The target is a cupin type-2 domain-containing protein from Actinomycetota.

Target sequence: MTASTECTVFKYTQKETGRRKAAHVLCRSDIVFAAVQVVRSGGETNLHSHGKLDGFWFVLRGAARFYTTDDEVLAELSAEEGILIPRGYPYWFESVGSEVLELLQVEASVTQYDTVRGFGEDRTDYTPRTTRDSDVMVLKDEA

Starting minibinder sequence: GKIITIEELKEILKDKPDAVTFILRYVRKDAIIILSELTDKVAIFRILNPNGERYLVTVDLGEDQTIVEVSPDLSLQ

Backbone model:
């Protein structure tokens, strides 16, 4: 993946997936990834960290609770609030309240994304992913 | 299924580069990638990582969106 020389115009278009958690991709470059994650009850993440990127989360709709190790609460966020998670920092989050959670996710990589290594090579999982923790990505069909 | 390379994966999904990028998030160095099914509606891969992680990858090739689902794969025990 190489640095882009052109601007990318994108639009968030949510489509129903039937999944407890799904990422709707907005854009990417060689160092930036952005998506909207739609999270329902049972769609919480495991405790994990990213060694080679910083990221932030910004609530568009609903409410989220973010945690670190031992389920210590980092923040309770509602619309128009966000949290920056630096590289190496363990966290997980869940949807709270009655509305579906919509989170803008932005990741900034300290190195160009490496298609051979993938993002999984810089991820540490402190609790296991379970068979119920499917990662779903919804992609726009491109011309 | 057939063992494939990353380059073969990229060729199979050549019109879906964001799907490839997402799938490669689950591929560690020296992983074995197995193509289990390929039709005009679905592609199914299995990823066997040297650290013991195993993933089932389903790519739903819908007309108006592509859905990629990655889940732990316990069927290859």
């Amino acid at each position: 993946m190489t640095a882009s020389t052109e601007c990318t115009v994108f639009k968030y278009t949510q489509k129903e997936t039937g999944r407890r958690k799904a990422a709707h991709v907005l854009c990417r470059s060689d160092i930036v990834f952005a998506a909207v994650q739609v999270v329902r009850s049972g769609g919480e993440t495991n405790l994990h960290s990213h060694g080679k990127l910083d990221g932030f989360w910004f609530v568009l709709r609903g409410a989220a609770r973010f945690y670190t190790t031992d389920d210590e609460v980092l923040a309770e966020l509602s619309a128009e609030e966000g949290i920056l998670i630096p590289r190496g920092y363990p966290y997980w989050f869940e949807s709270v309240g009655s509305e579906v959670l919509e989170l803008l996710q932005v990741e900034a990589s300290v190195t160009q994304y490496d298609t051979v290594r993938g993002f999984g090579e810089d991820r540490t999982d402190y609790t296991p992913r379970t068979t119920r923790d499917s990662d779903v990505m919804v992609l726009k069909d491109e011309a | 299924g057939k063992i494939i390379t990353i380059e073969e994966l990229k060729e199979i999904l050549k019109d879906k580069p964001d799907a490839v990028t997402f799938i490669l998030r689950y591929v560690r160095k020296d992983a074995i990638i197995i193509l289990s099914e390929l039709t005009d509606k679905v592609a199914i891969f299995r990823i066997l990582n040297p650290n013991g992680e195993r993933y089932l990858v389903t790519v739903d090739l819908g007309e108006d969106q592509t859905i990629v689902e990655v889940s732990p794969d316990l069927s290859l025990q």

All structures and outcomes here are computed predictions, and no affinity has been measured.

## Step 1: Positions 66, 68 and 74

What happens on mutating binder threonine 66 to valine, valine 68 to histidine and leucine 74 to histidine?

Result: The variant is predicted to bind far worse and is discarded. In the parent sequence, strand residues Thr66 and Val68 pair backbones with target Leu139 and Met137, while loop residue Leu74 touches target Thr131. The variant cannot be placed reliably, and no single mutation can be blamed.

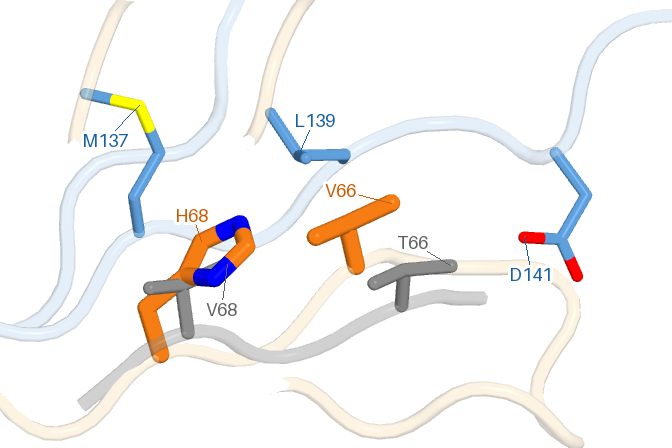
Valine 68 to histidine and threonine 66 to valine, overlaid on the parent pose near target Met137, Leu139 and Asp141, with old side chains gray, new ones orange and target residues blue. Here and below, any dashes link polar atoms that lie close in one sampled model; the discussion ignores those that don't recur across predictions.

## Step 2: Positions 24, 26 and 28

Around the binder's second helix, what follows from leucine 24 to alanine, tyrosine 26 to arginine and arginine 28 to methionine?

Result: Predicted binding is about the same, so the parent sequence stays. Arg26 forms a salt bridge to target Asp135 in place of tyrosine's hydrogen bond and packing. Positions 24 and 28 let go of target Thr115 and Gly120, so gains and losses may cancel.

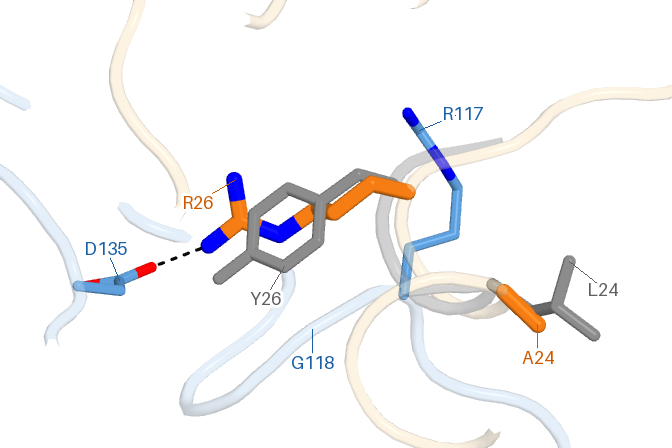
Tyrosine 26 to arginine and leucine 24 to alanine near target Arg117, Gly118 and Asp135, with the old binder overlaid on the new pose.

## Step 3: Position 21

How does threonine 21 to glutamate, in the same helix, fare?

Result: It is predicted to bind similarly and is not kept. Both side chains rest against target Arg28, but glutamate also brings negative charge near target Asp114.

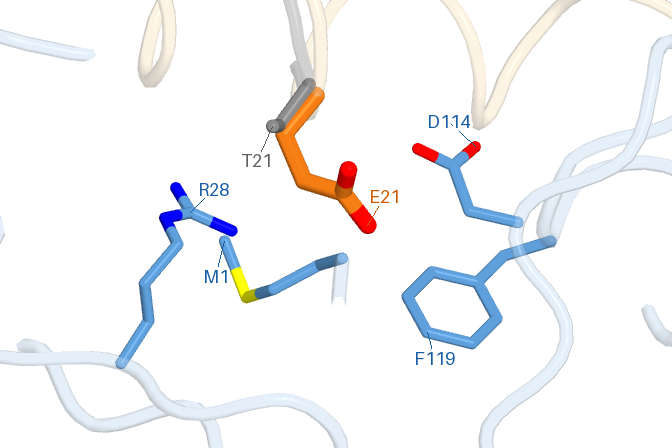
Threonine 21 to glutamate near target Arg28 and Asp114.

## Step 4: Positions 28, 57 and 65

What about binder arginine 28 to glutamate, valine 57 to isoleucine and glutamine 65 to isoleucine?

Result: Predicted binding barely moves, and the parent sequence remains. Position 28 loses its hydrogen bond to target Gly120, and strand position 57 has no lasting target contact either way. Ile65 holds target Lys15 but releases Val138.

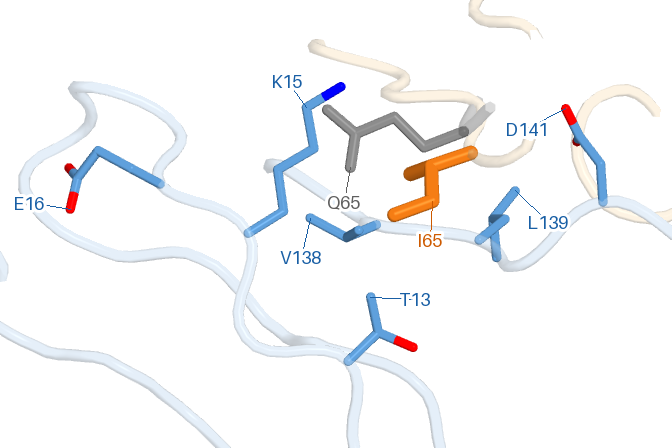
Glutamine 65 to isoleucine near target Lys15 and Val138.

## Step 5: Position 72

Does proline 72 to arginine, at the end of the binder's fourth strand, matter?

Result: The variant is predicted to bind about as well and is set aside. Proline lies against target Thr131, whereas arginine only grazes Thr130 in a shifted pose. The proline contact seems dispensable.

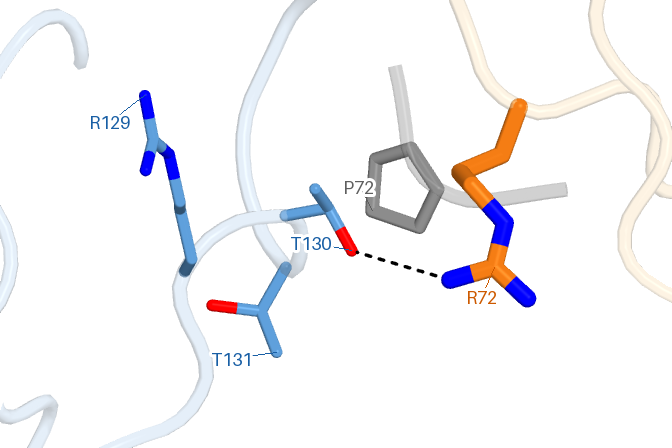
Proline 72 to arginine near target Thr130 and Thr131.

## Step 6: Position 65

What does glutamine 65 to isoleucine do alone in that strand?

Result: Predicted binding is essentially unchanged, so the mutation is dropped. Isoleucine retains target Lys15 but gives up Val138 and a backbone hydrogen bond to Asp141. Hydrophobicity alone apparently adds little here.

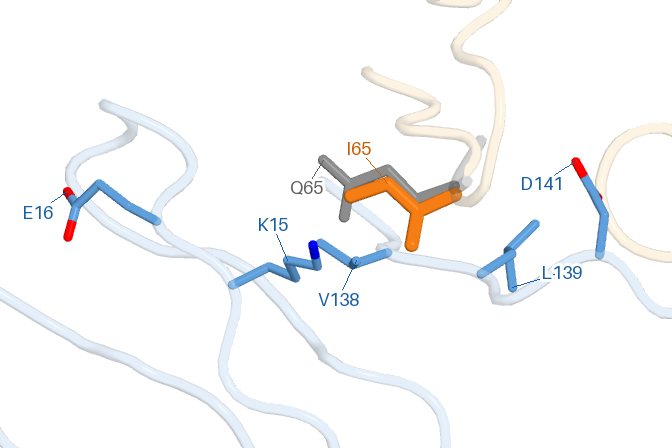
Glutamine 65 to isoleucine near target Lys15, Val138 and Asp141.

## Step 7: Position 64

What is the effect of aspartate 64 to asparagine in the preceding binder loop?

Result: No real change in binding is predicted, and aspartate stays. Asparagine removes a negative charge near target Asp141 and only brushes it and Lys140, suggesting that any repulsion costs little.

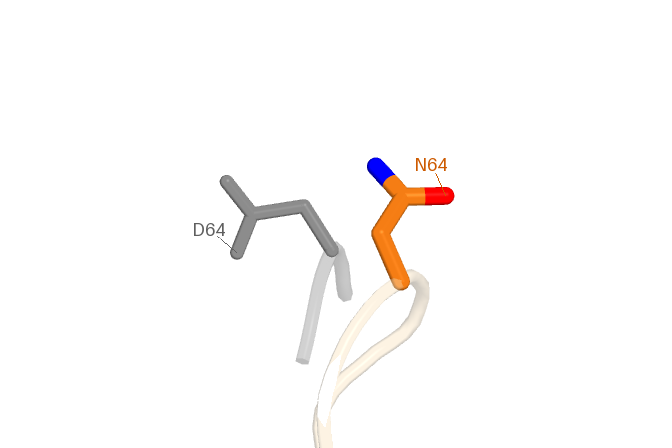
Aspartate 64 to asparagine, with the old binder overlaid on the new pose and no target residue close enough to draw.

## Step 8: Position 62

And glycine 62 to alanine in the same loop?

Result: Predicted binding is comparable, and glycine is retained. Its faint contact with target Asp141 disappears, consistent with a peripheral position.

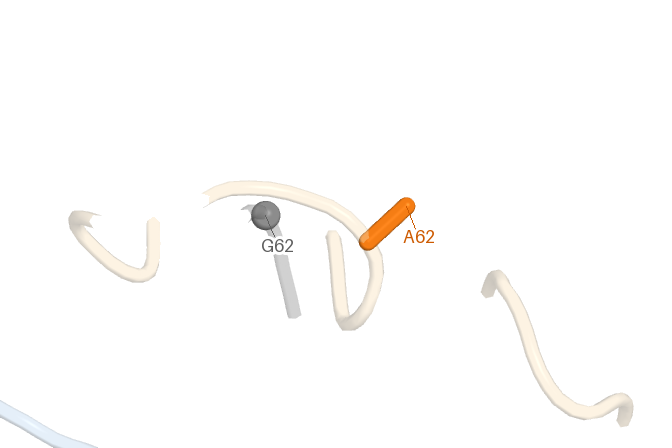
Glycine 62 to alanine, with no target residue close enough to draw.

## Step 9: Positions 21, 25 and 63

How do binder threonine 21 to valine, arginine 25 to glycine and glutamate 63 to aspartate fare together?

Result: The variant is predicted to bind much like the parent sequence, which stays. In a different pose, Val21 moves from target Arg28 to Tyr113 and Asp114. Gly25 loses arginine's salt bridge to target Glu107 and its packing against Phe119, while Asp63 gains a salt bridge to target Lys15, perhaps compensating.

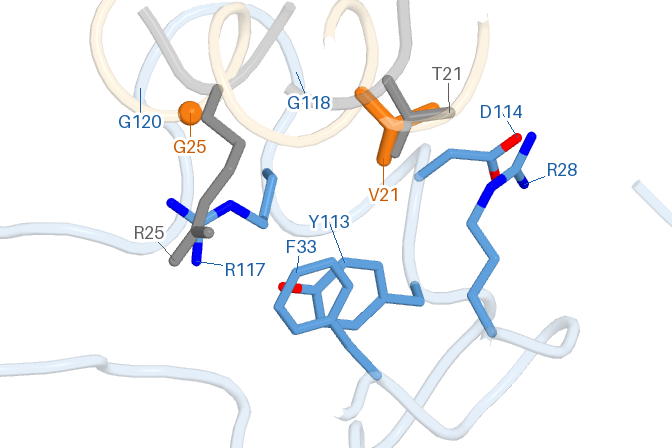
Arginine 25 to glycine and threonine 21 to valine near target Arg28, Tyr113 and Asp114.

## Step 10: Position 65

What happens with glutamine 65 to tyrosine in the binder's fourth strand?

Result: This variant is predicted to bind better and becomes the parent sequence. Tyrosine keeps glutamine's contacts with target Lys15 and Val138 and adds Lys140, while binder Asp64 gains a backbone bond to target Asp141. A broad ring can lie against the hydrocarbon stems of lysines, and probably spans this patch as isoleucine cannot.

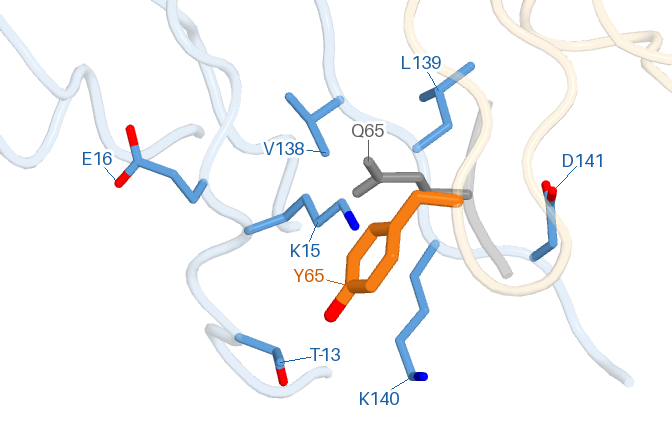
Glutamine 65 to tyrosine near target Lys15, Val138 and Lys140.

## Step 11: Positions 21, 24 and 68

What follows from binder threonine 21 to glutamate, leucine 24 to glycine and valine 68 to isoleucine?

Result: The combination is predicted to bind far better, and all three mutations carry forward. Ile68 preserves the backbone pairing with target Met137 and adds nonpolar packing against Met137 and Leu139. Position 21, previously just grazing target Arg28, now meets Tyr113, Arg117 and Gly118, hydrogen bonding to the Gly118 backbone.

Leu24 has no stable contact in the parent pose, and Gly24 skims target Gly118 and Phe119. Removing its bulk may make room for Phe119, which now meets binder Ile6 and Lys10. Credit cannot be divided, and Glu21 alone makes little difference in step 3.

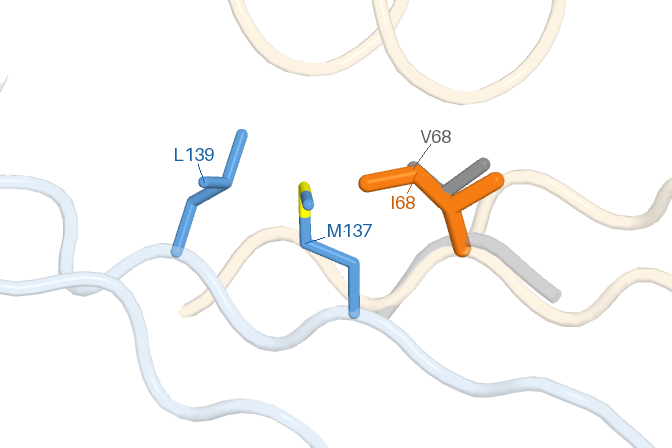
Valine 68 to isoleucine beside target Met137 and Leu139.

## Step 12: Position 18

What does aspartate 18 to glutamate do in the binder's second helix?

Result: Glutamate is predicted to bind better and joins the parent sequence. Both residues pack against target Arg28 and Leu139, yet the salt bridge to Arg28 is lost, so the contacts do not explain the gain. Glutamate's greater preference for helices might contribute.

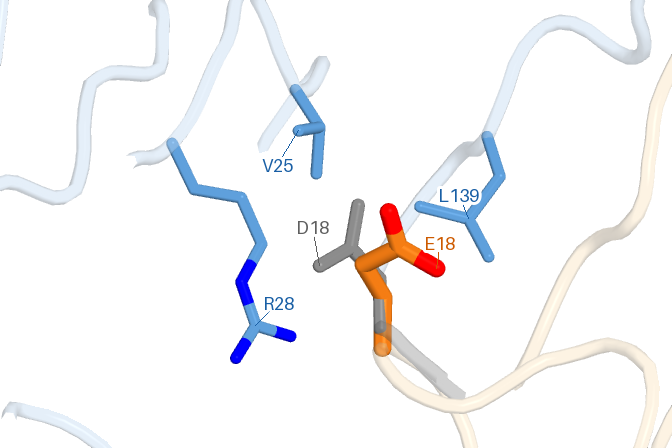
Aspartate 18 to glutamate near target Arg28 and Leu139.

## Step 13: Position 22

How does phenylalanine 22 to tyrosine, one turn along, fare?

Result: It is predicted to bind far worse and is rejected. Phenylalanine covers target Asp135, Val136 and Met137, while tyrosine keeps only Met137. The pose shifts, and binder Ile6 and Lys10 lose target Phe119. The added hydroxyl probably does not fit this snug site.

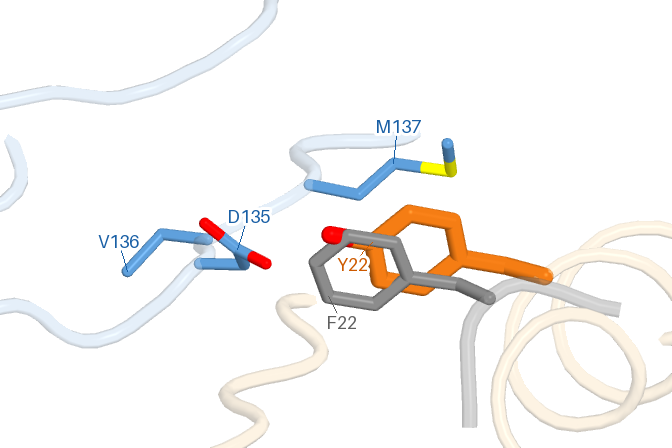
Phenylalanine 22 to tyrosine beside target Asp135, Val136 and Met137.

## Step 14: Position 25

What about arginine 25 to serine in the same helix?

Result: Predicted binding holds roughly level, and arginine stays. Serine keeps the backbone bond to target Arg129 but loses a hydrogen bond to Tyr113 and packing against Arg117 and Glu121. Relief of charge repulsion with Arg117, and a new hydrogen bond from binder Tyr26 to target Arg129, may offset this.

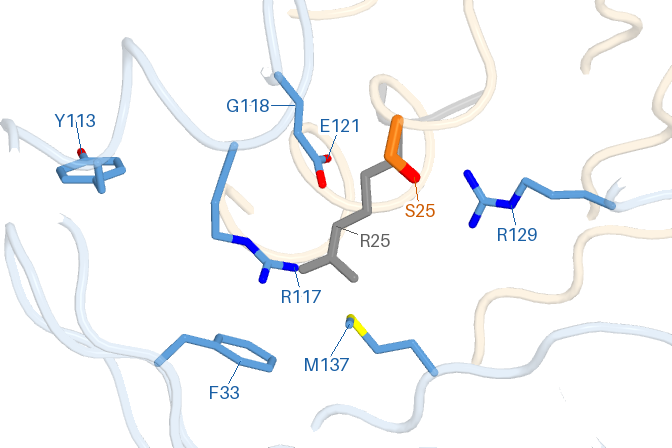
Arginine 25 to serine near target Tyr113, Arg117, Glu121 and Arg129.

## Step 15: Position 20

What is the effect of valine 20 to glutamine, also in that helix?

Result: The variant is predicted to bind worse, so valine remains. Valine sits against target Phe119, which glutamine hardly reaches. A polar amide is probably a poorer partner for the ring.

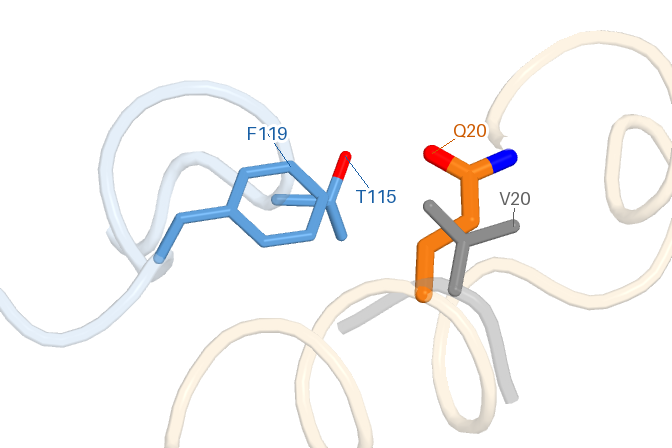
Valine 20 to glutamine near target Phe119.

## Step 16: Position 9

What follows from leucine 9 to valine in the binder's first helix?

Result: Valine is predicted to bind worse and is not adopted. Leucine's contact with target Phe119 disappears, as does that of binder Lys10. Valine is also hydrophobic but seems too short.

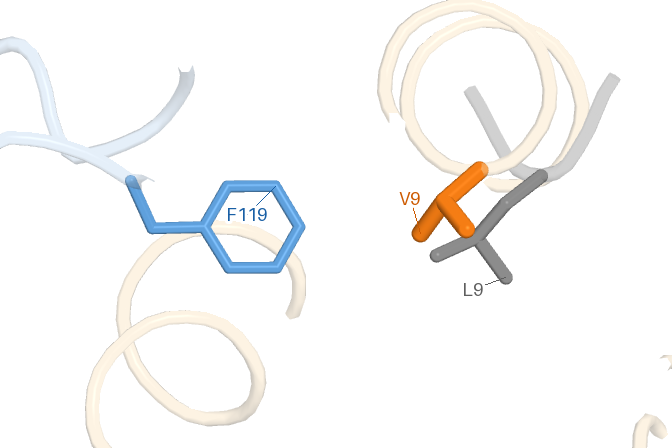
Leucine 9 to valine near target Phe119.

## Step 17: Position 69

How does glutamate 69 to leucine fare in the binder's fourth strand?

Result: The mutant is predicted to bind far worse, and the parent sequence stands. Glutamate forms a salt bridge with target Arg19, hydrogen bonds to Ser134 and touches Val136. Leucine still contacts Arg19 and Ser134 but can make neither polar bond, which likely explains much of the loss.

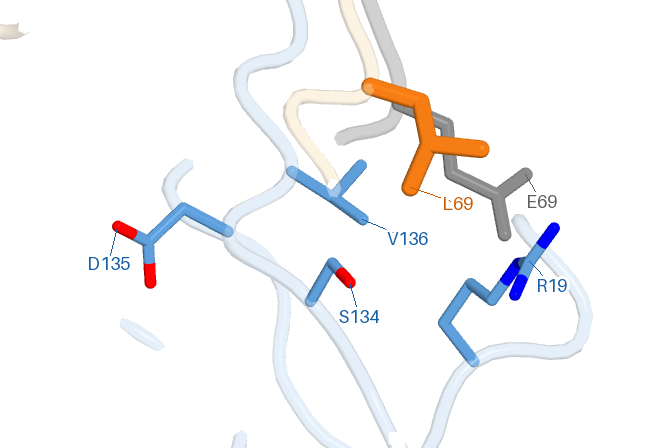
Glutamate 69 to leucine near target Arg19, Ser134 and Val136.

## What the predictions favor

The best design comes from step 12 and is predicted to bind far better than the start. It carries Glu18, Glu21, Gly24, Tyr65 and Ile68.

Final sequence: GKIITIEELKEILKDKPEAVEFIGRYVRKDAIIILSELTDKVAIFRILNPNGERYLVTVDLGEDYTIIEVSPDLSLQ

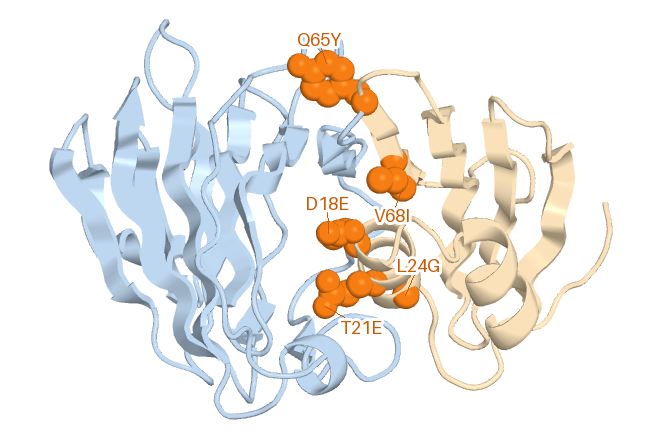
The final complex, with the target pale blue, the binder pale orange and side chains that differ from the start as orange spheres.

The predictions favor a binder strand whose residues 64, 66, 68 and 70 pair backbones with the target from Asp141 to Asp135. Along it, they favor an aromatic ring at 65 for target Lys15, Val138 and Lys140, and a carboxylate at 69 for target Arg19 and Ser134.

In the binder's helices, they favor Phe22 against target Met137, glutamate at 18, and nonpolar side chains such as Leu9 and Val20 around target Phe119. Glu21, Gly24 and Ile68 are supported only as a group. Binder positions 25, 62, 64 and 72 tolerate the mutations tried.

The predictions argue against a hydroxyl on the ring at binder position 22, leucine at 69, a shorter side chain at 9, a polar one at 20, and Val66 combined with His68 and His74.